A serine just ahead of the target's closing pair of glycines offers a small polar group on an otherwise largely nonpolar tail. The target is a bacterial MoaD/ThiS family protein, and the binder is an antibody Fv. Every structure and outcome here is computed; none is measured.

Target sequence: MALKIEVEFSPVFQTAFQSSSVLIELDEDEGTVKGLLRRLSSESEGKITSLLFEEGSDSVLPGLMVMVNNRMFTGPALNEQVVHLRDEDRVSLLYFVSGG

Starting design: VH: QVQLQESGPGLVKPSQTLSLTCTVSGYINDLLAYDNWIRQHPGKGLEWIGYIDYDGDTSYNPSLKSRVTISRDTSKNQFSLKLSSVTAADTAVYYCAREQPIRFYWGQGTLVTVSS VL: DVVMTQSPLSLPVTLGQPASISCRSSQSLVNEYGLYYLEWFQQRPGQSPRLLIYGGPFRASGVPDRFSGSGSGTDFTLKISRVEAEDVGVYYCYQDYTSPFTFGQGTKLEIK

Predicted starting complex, target first:
């Protein structure tokens, strides 16, 4: 069963996708936040990988923040625990860049 | 682990230009970085001087604006402060700091004394 | 310019007791996601500042859980649940929402 995830991007990601959002269908075995991040890296043809993961690693960069519906997860939290997604979840990819 | 180190003269004469360099070493990740200069007058609080951001854009404290230049040399992992026309009021400990999402790295600080 | 006003400026505390430091900004520091461009720094005597709290309530890496941040709108609080001797120093709030970035005046915490 596929999960339909709506992904919203902060501006730093929008250039790679040329959109403020995308709809992603995940397989059940990809149904985690990290699974979504891996898929988004692939969908961007690697263009956003350096914004998501440490080089050569599946470790999420500490500055990335991911909002799932109304819950915020930091990069370190995503490296410490598995966060599962459900069908029709809304996910926002954020960086807090100084200057609002 | 990231390390920042200020270098430059500790004594500057009035009317001269204060010039400091910050060298970033260790694990070098400059993703979305704002490279800041911040100072602390003797016995006082912290005062933001300005930054150079990841796009190379600068912003300066209006109280210092025409006297400040911040620049970067990415090939050396350095960024620099120039403060022109100094007076005794510019005597302070000067810190460099790299500000990134959820990270804020500080240098050790260097005392610069402005005196005749 | 965003003015950051701290209270109190001097905070003597008995060891093991809680401490609370207030910071008020002259304008809202929140973005559309409900996160605040508000940081707390600790400066121990003779040392460089270090990051304690970022984004409003989030604890930086390596910071003990006795430190917590909270607030809404323009009013922010740093709390230490049980003060230890190593907590002596000056605490600053800082906004990086809009340039010029600004610090509060600092709160000197000391053991009485």

Numbering runs sequentially along each chain. Binder residues are marked heavy or light, and all others are the target's. The baseline is the best design so far.

## Variant 1: heavy P101L and I102R

In CDR-H3, heavy Pro101 rests on Gly63, Tyr95 and Phe96, and heavy Ile102 on Pro62 and Gly63. Do these edits make predicted binding tighter or looser?

Result: Much tighter, and both carry forward. Heavy Leu101 contacts Leu61 and Tyr95 and forms a backbone hydrogen bond with Gly63, probably using the amide hydrogen that proline lacks. Heavy Arg102 hydrogen-bonds to Ser98 and the Phe96 backbone, and heavy Arg103 gains a salt bridge with Glu54. Neither edit can be credited alone.

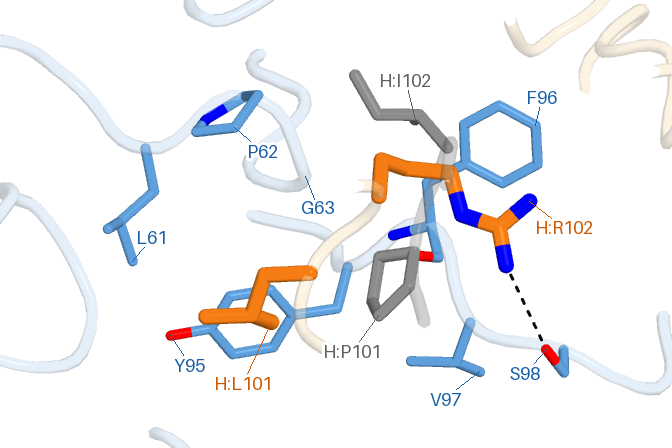
Heavy P101L and I102R near Gly63, Tyr95, Phe96 and Ser98, with old side chains gray, new ones orange and target residues blue. The close-ups each come from a single predicted structure, whose polar contacts are dashed; the discussion ignores those that don't recur across predictions.

## Variant 2: heavy E99D

Heavy Glu99 hydrogen-bonds to Ser98. Which is predicted to bind more tightly, variant or baseline?

Result: Neither; they look equivalent, so the baseline stays. The shorter aspartate hardly reaches Ser98, and heavy Arg102 also loses its bond there, suggesting these bonds are dispensable.

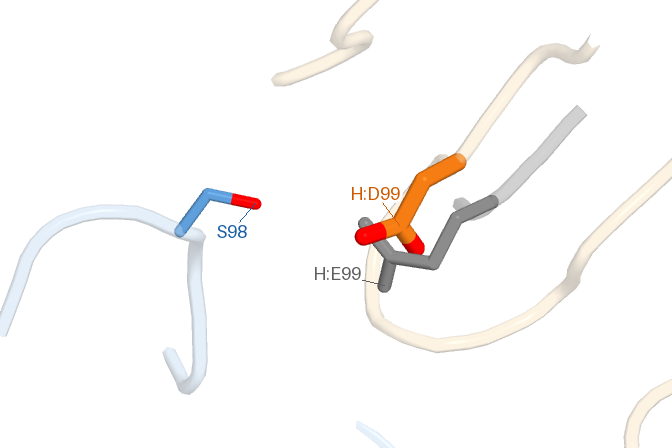
Heavy E99D beside Ser98.

## Variant 3: heavy chain unchanged, light L35F and Y36L

In CDR-L1, light Leu35 lies against Met65 and Phe96, while light Tyr36 grazes Phe96. Does this pair raise predicted binding?

Result: It doesn't; binding is flat, and the baseline stays. Light Phe35 keeps the same partners, and light Leu36 makes no lasting contact. This nonpolar patch seems to accept either hydrophobic side chain.

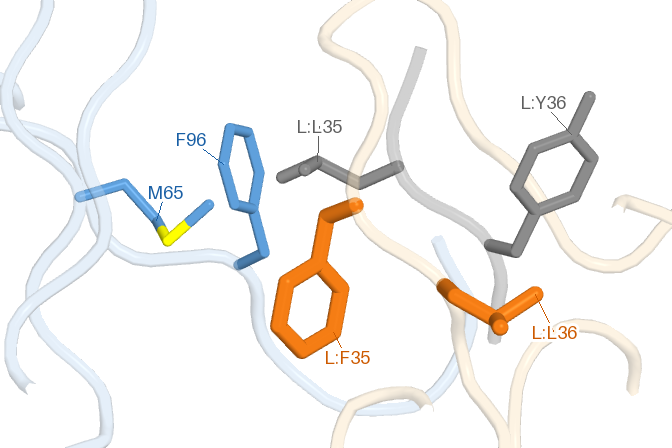
Light L35F and Y36L with Met65 and Phe96.

## Variant 4: heavy R103H

Heavy Arg103 forms a salt bridge with Glu54 and leans on Pro62. Tighter or looser in the model after this edit?

Result: Tighter, and the edit joins the baseline. Heavy His103 hydrogen-bonds to Glu54 and keeps Pro62. A compact ring may fit here better than a long, flexible cation, though the contacts alone don't explain the gain.

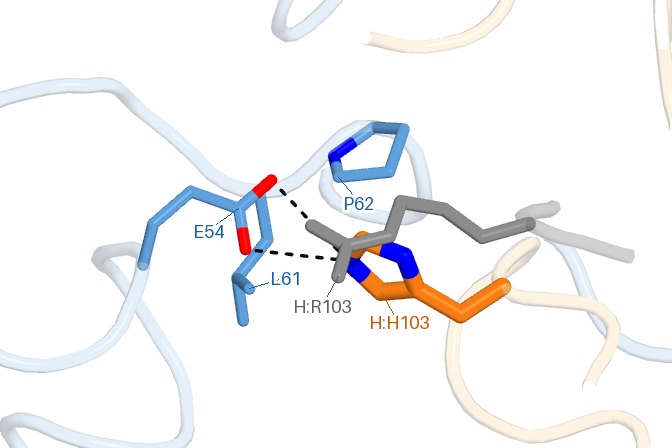
Heavy R103H near Glu54 and Pro62.

## Variant 5: heavy R102M and light D96R

Heavy Arg102 covers Pro62, Gly63 and Phe96, hydrogen-bonding to Ser98 and the Phe96 backbone. Light Asp96 bonds to Ser98 and, backbone to backbone, Gly99. Is this variant expected to bind more tightly or more loosely?

Result: Far more loosely. Methionine keeps the packing without the hydrogen bonds. Light Arg96 trades the Ser98 bond for one to the Val97 backbone, and light Tyr37 and Tyr97 release Gly100. Either edit could be disrupting the grip on the tail.

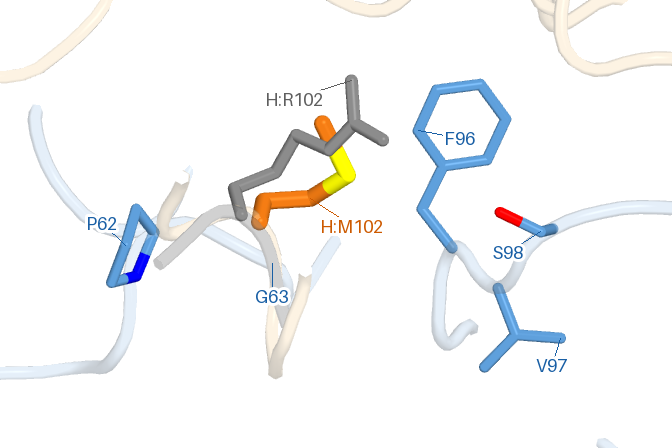
Heavy R102M near Pro62, Phe96 and Ser98.

## Variant 6: heavy L31V and E99H

Heavy Leu31, in CDR-H1, touches Val12 and Leu51; heavy Glu99 bonds to Ser98. Does the prediction favor variant or baseline?

Result: The baseline, by far. The variant has no reliable modelled placement. Valine's shorter reach or histidine's bulk near the tail could be responsible.

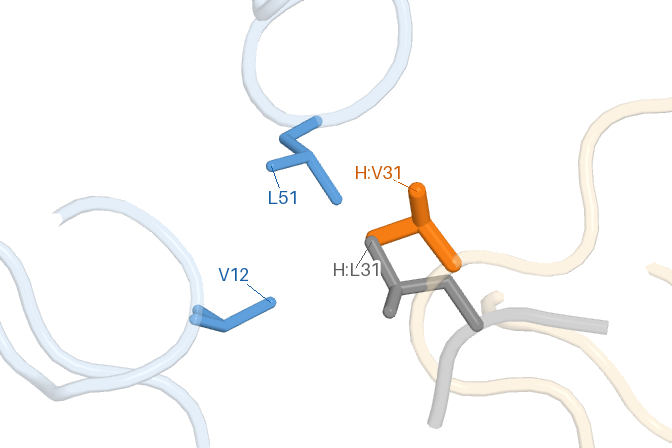
Heavy L31V with Val12 and Leu51.

## Variant 7: heavy Y34F and light Y37P

Heavy Tyr34 contacts Ser98 and bonds to its backbone. Light Tyr37 lies along Phe96, Ser98 and Gly100, bonding to the Val97 backbone. Do the edits improve computed binding?

Result: They don't; they lower it sharply, leaving no dependable structure. Both remove a hydroxyl, and proline may also distort CDR-L1.

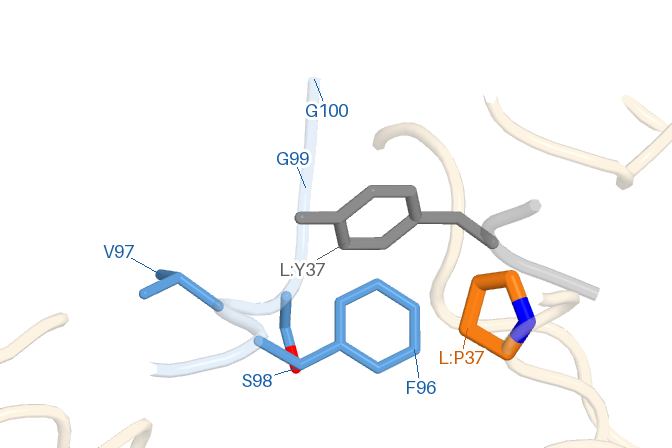
Light Y37P beside the tail from Phe96 to Gly100.

## Variant 8: light Y37F and D96T

Light Tyr37 lines the tail and bonds to the Val97 backbone, while light Asp96 holds Ser98 and Gly99. Tighter or looser predicted binding?

Result: Much looser. Threonine preserves aspartate's contacts, but light Phe37 touches only Ser98, and heavy Arg102 loses its Phe96 packing and Ser98 bond. The missing hydroxyl is a plausible cause, as is the missing charge.

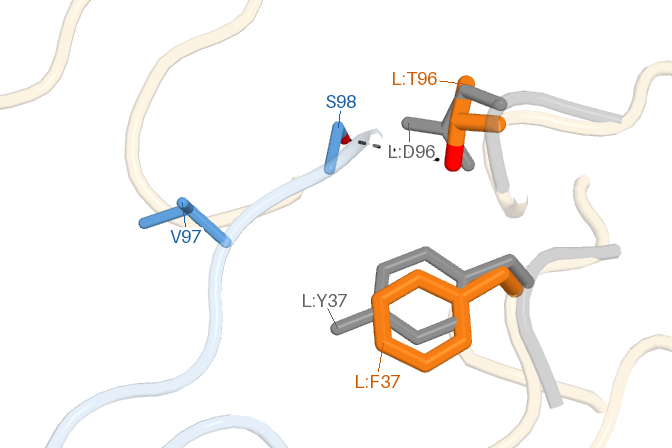
Light Y37F and D96T near Val97 and Ser98, with the old binder laid onto the new pose.

## Variant 9: light Y37L

Light Tyr37, with its packing along the tail and bond to Val97, now changes alone. Does the model bind more tightly or more loosely?

Result: More loosely. Leucine touches only Phe96. Hydrophobicity by itself apparently cannot replace tyrosine's reach and hydroxyl.

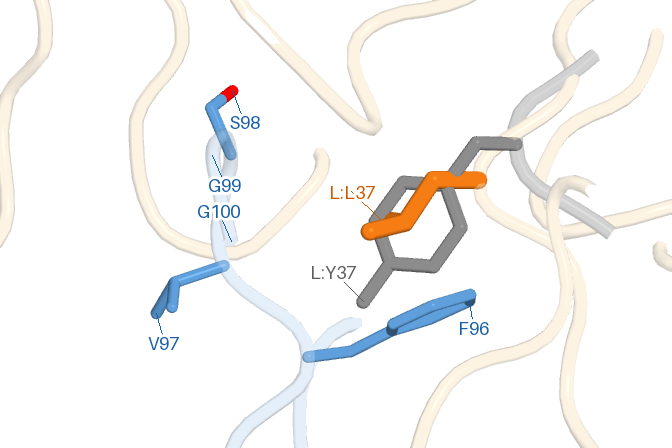
Light Y37L alongside Phe96 through Gly100.

## Variant 10: heavy R102Y

Heavy Arg102 spans Pro62, Gly63 and Phe96 and hydrogen-bonds to the tail. Which should bind more tightly by prediction, variant or baseline?

Result: The baseline, by a wide margin. No trustworthy complex emerges. A rigid ring probably cannot follow arginine's path or supply its hydrogen-bonding tip.

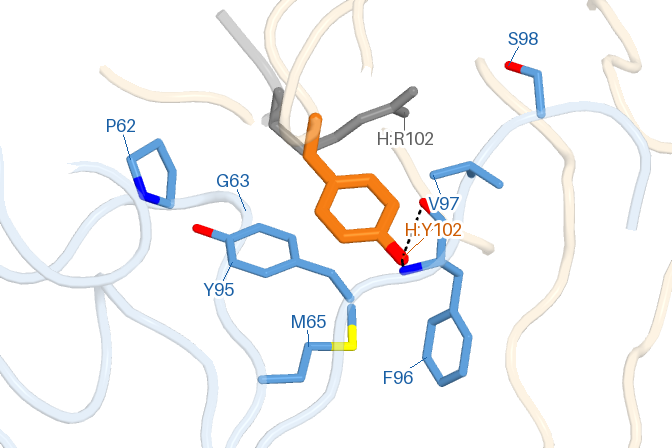
Heavy R102Y among Pro62, Gly63, Phe96 and Ser98.

## Variant 11: light L35R

Light Leu35 sits on Met65 and Phe96. Does arginine raise expected binding?

Result: No, it falls steeply, and the binder's position becomes uncertain. Since phenylalanine is tolerated, putting a charge on this nonpolar patch is a likelier problem than size.

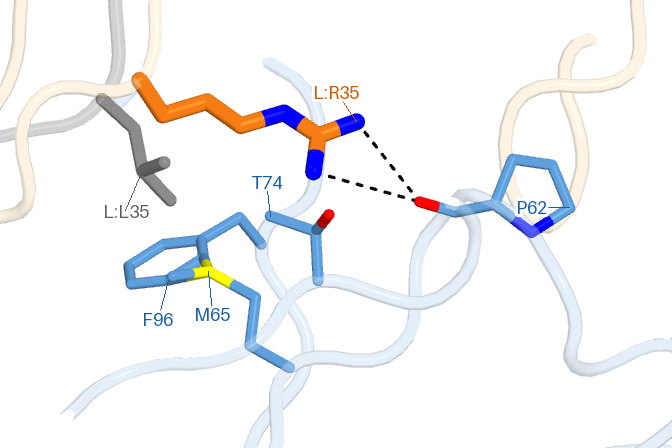
Light L35R near Met65 and Phe96.

## Variant 12: heavy R102S and light Y33S

Heavy Arg102 bridges Pro62, Gly63 and the tail; light Tyr33 covers Met67, Met72 and Leu94. Tighter or looser computed binding with serines?

Result: Far looser. Heavy Ser102 only brushes Pro62, Gly63 and Phe96, and light Ser33 scarcely meets Met67. Both seem too small to fill the vacated space, though their shares of the loss are unknown.

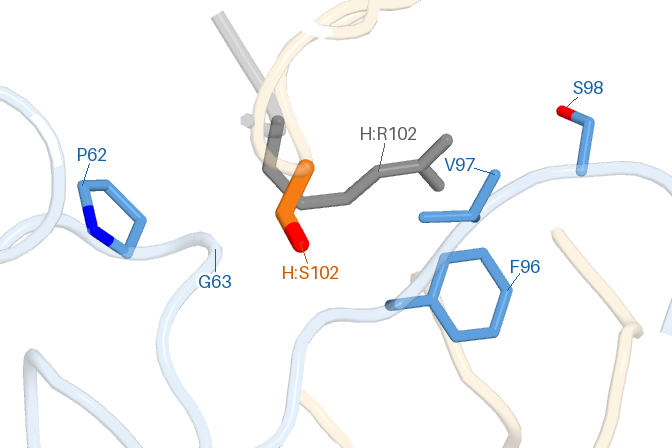
Heavy R102S with Pro62, Gly63 and Phe96.

## Variant 13: heavy E99K

Heavy Glu99 accepts a hydrogen bond from Ser98. Does reversing its charge tighten or loosen predicted binding?

Result: It loosens it greatly. Lysine lies against Phe96 and Val97, the binder shifts, and heavy Leu101 and Arg102 lose their bonds to the target's backbone. Because aspartate is tolerated, the position may need negative charge, perhaps to balance heavy Arg102.

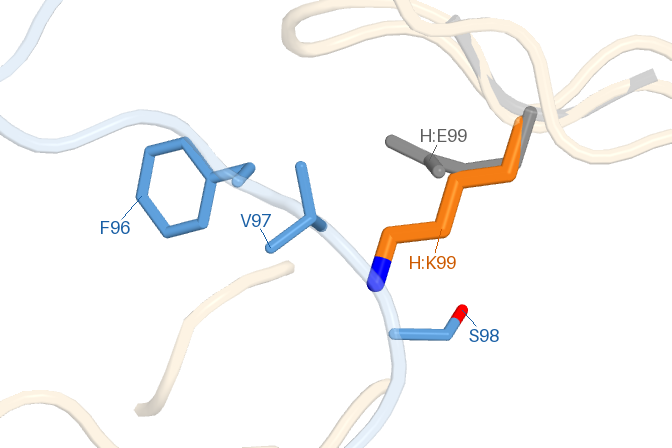
Heavy E99K near Phe96, Val97 and Ser98, with the old binder laid onto the new pose.

## Variant 14: light Y37D

Light Tyr37 presses on Phe96, Ser98 and Gly100 and bonds to Val97. Which binds more tightly in the model, variant or baseline?

Result: The baseline, by a long way. The variant cannot be placed with confidence. Short, charged aspartate presumably supplies neither the ring's packing nor a donor for the backbone.

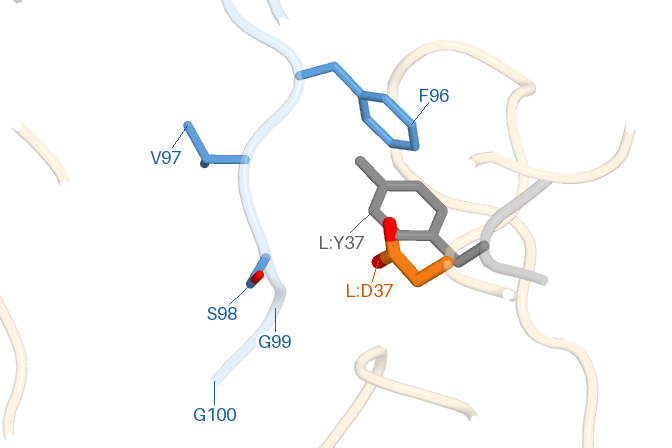
Light Y37D next to Phe96 through Gly100.

## Variant 15: heavy Y34N

Heavy Tyr34 touches Ser98 and hydrogen-bonds to its backbone. Does asparagine strengthen predicted binding?

Result: It doesn't; binding is about level, and the baseline stays. Asparagine barely reaches Ser98, while heavy Asn29 gains a bond to Ser50. This tyrosine appears replaceable, which points to light Y37P as the likelier trouble in variant 7.

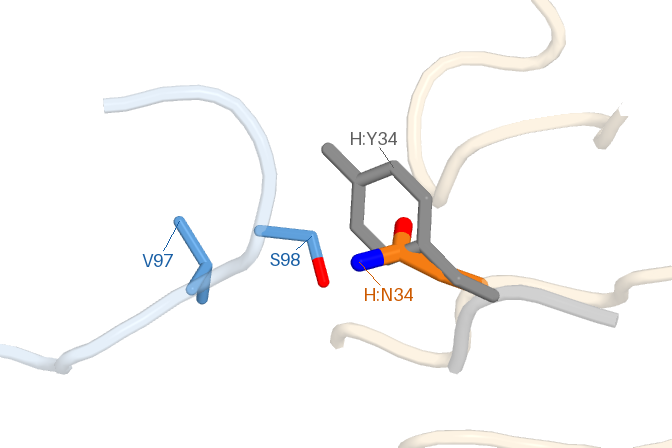
Heavy Y34N near Val97 and Ser98.

## Variant 16: heavy L32I and R102K

Heavy Leu32 contacts Tyr95 and Val97; heavy Arg102 links Pro62 and Gly63 to the tail. Tighter or looser modelled binding?

Result: Looser. Isoleucine exchanges Val97 for Val12, lysine retains only Phe96 packing, and heavy His103 loses its Glu54 bond. Positive charge alone may not replace arginine's broad tip, although isoleucine could contribute to the loss.

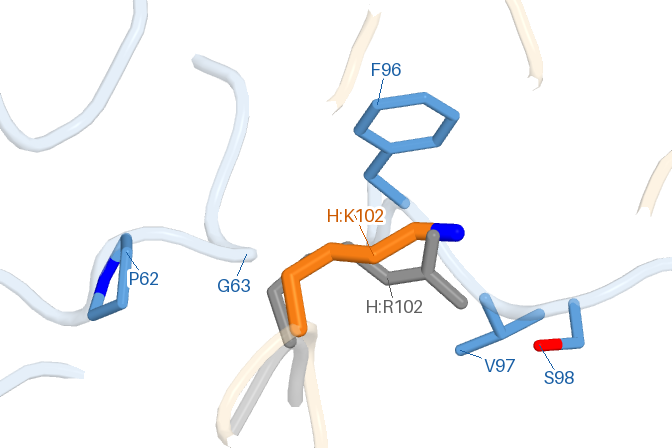
Heavy R102K near Pro62, Phe96 and Ser98.

## Variant 17: light Y36S and Y54T

Light Tyr36 skims Phe96. Light Tyr54, a framework residue, contacts Pro62, Pro76 and Phe96 and bonds to the Pro62 backbone. Is predicted binding tighter or looser than the baseline's?

Result: Looser. Serine still skims Phe96, but threonine only grazes Pro62. Light Y54T is the likelier cause, since it gives up more and light Tyr36 is replaced without net cost in variant 3.

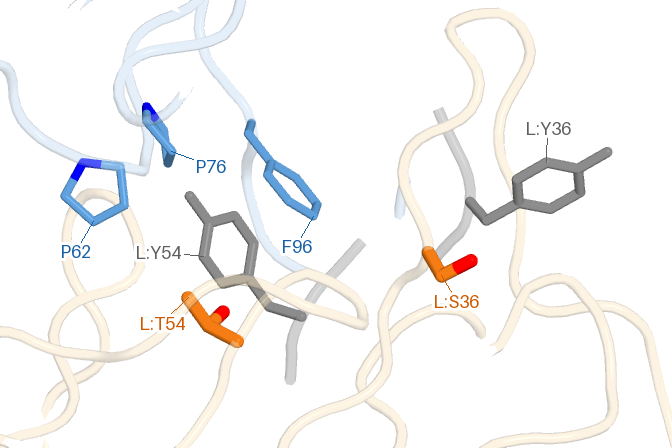
Light Y36S and Y54T with Pro62, Pro76 and Phe96.

## Variant 18: heavy L101K

Heavy Leu101 rests on Tyr95 and shares a backbone hydrogen bond with Gly63. Which has the tighter predicted binding, variant or baseline?

Result: The variant, by far, and it becomes the baseline. Lysine keeps those contacts, lies against Leu61 and hydrogen-bonds to the Ser50 backbone. Its hydrocarbon stem probably does leucine's job while its amine reaches a new partner.

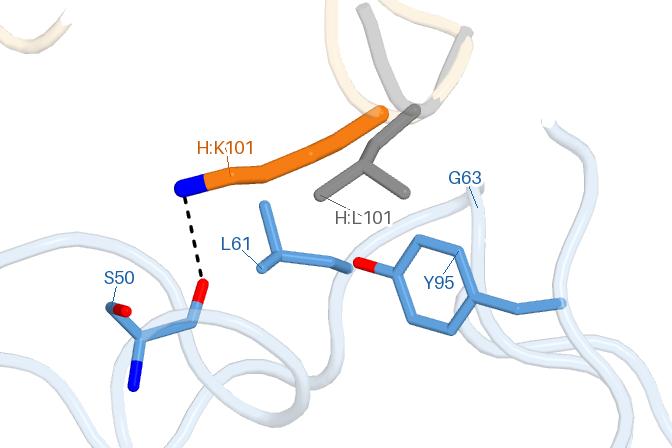
Heavy L101K with Ser50, Leu61, Gly63 and Tyr95.

## The final design

The best design carries heavy P101K, I102R and R103H, all in CDR-H3. It is predicted to bind far better than the start, with a confidently modelled interface.

Final sequence: VH: QVQLQESGPGLVKPSQTLSLTCTVSGYINDLLAYDNWIRQHPGKGLEWIGYIDYDGDTSYNPSLKSRVTISRDTSKNQFSLKLSSVTAADTAVYYCAREQKRHFYWGQGTLVTVSS VL: DVVMTQSPLSLPVTLGQPASISCRSSQSLVNEYGLYYLEWFQQRPGQSPRLLIYGGPFRASGVPDRFSGSGSGTDFTLKISRVEAEDVGVYYCYQDYTSPFTFGQGTKLEIK

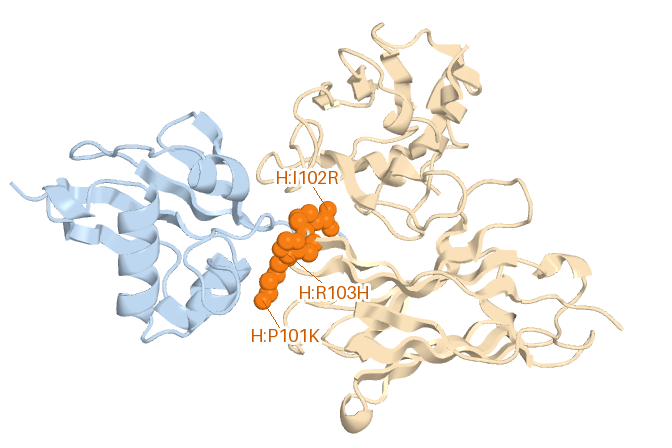
The final complex, with the target pale blue, the binder pale orange and side chains that differ from the start as orange spheres.

## What this target wants

The predictions favor a binder that grips the tail from Phe96 to Gly100 and the neighboring Pro62 and Gly63. In CDR-H3, they favor lysine at heavy 101 to cross Leu61 and Tyr95 and reach Ser50, arginine at heavy 102 to combine packing with hydrogen bonding, and histidine at heavy 103 beside Glu54. Heavy 99 does best with an acid, long or short.

On the light chain, they favor tyrosine at 37 along the tail and leucine or phenylalanine at 35 over Met65 and Phe96. Paired edits suggest, less firmly, keeping light Tyr33, Tyr54 and Asp96. Heavy 34 and light 36 appear more forgiving.

The changes to avoid, by these predictions, are positive charge at heavy 99 or light 35, and replacing heavy Arg102 or light Tyr37.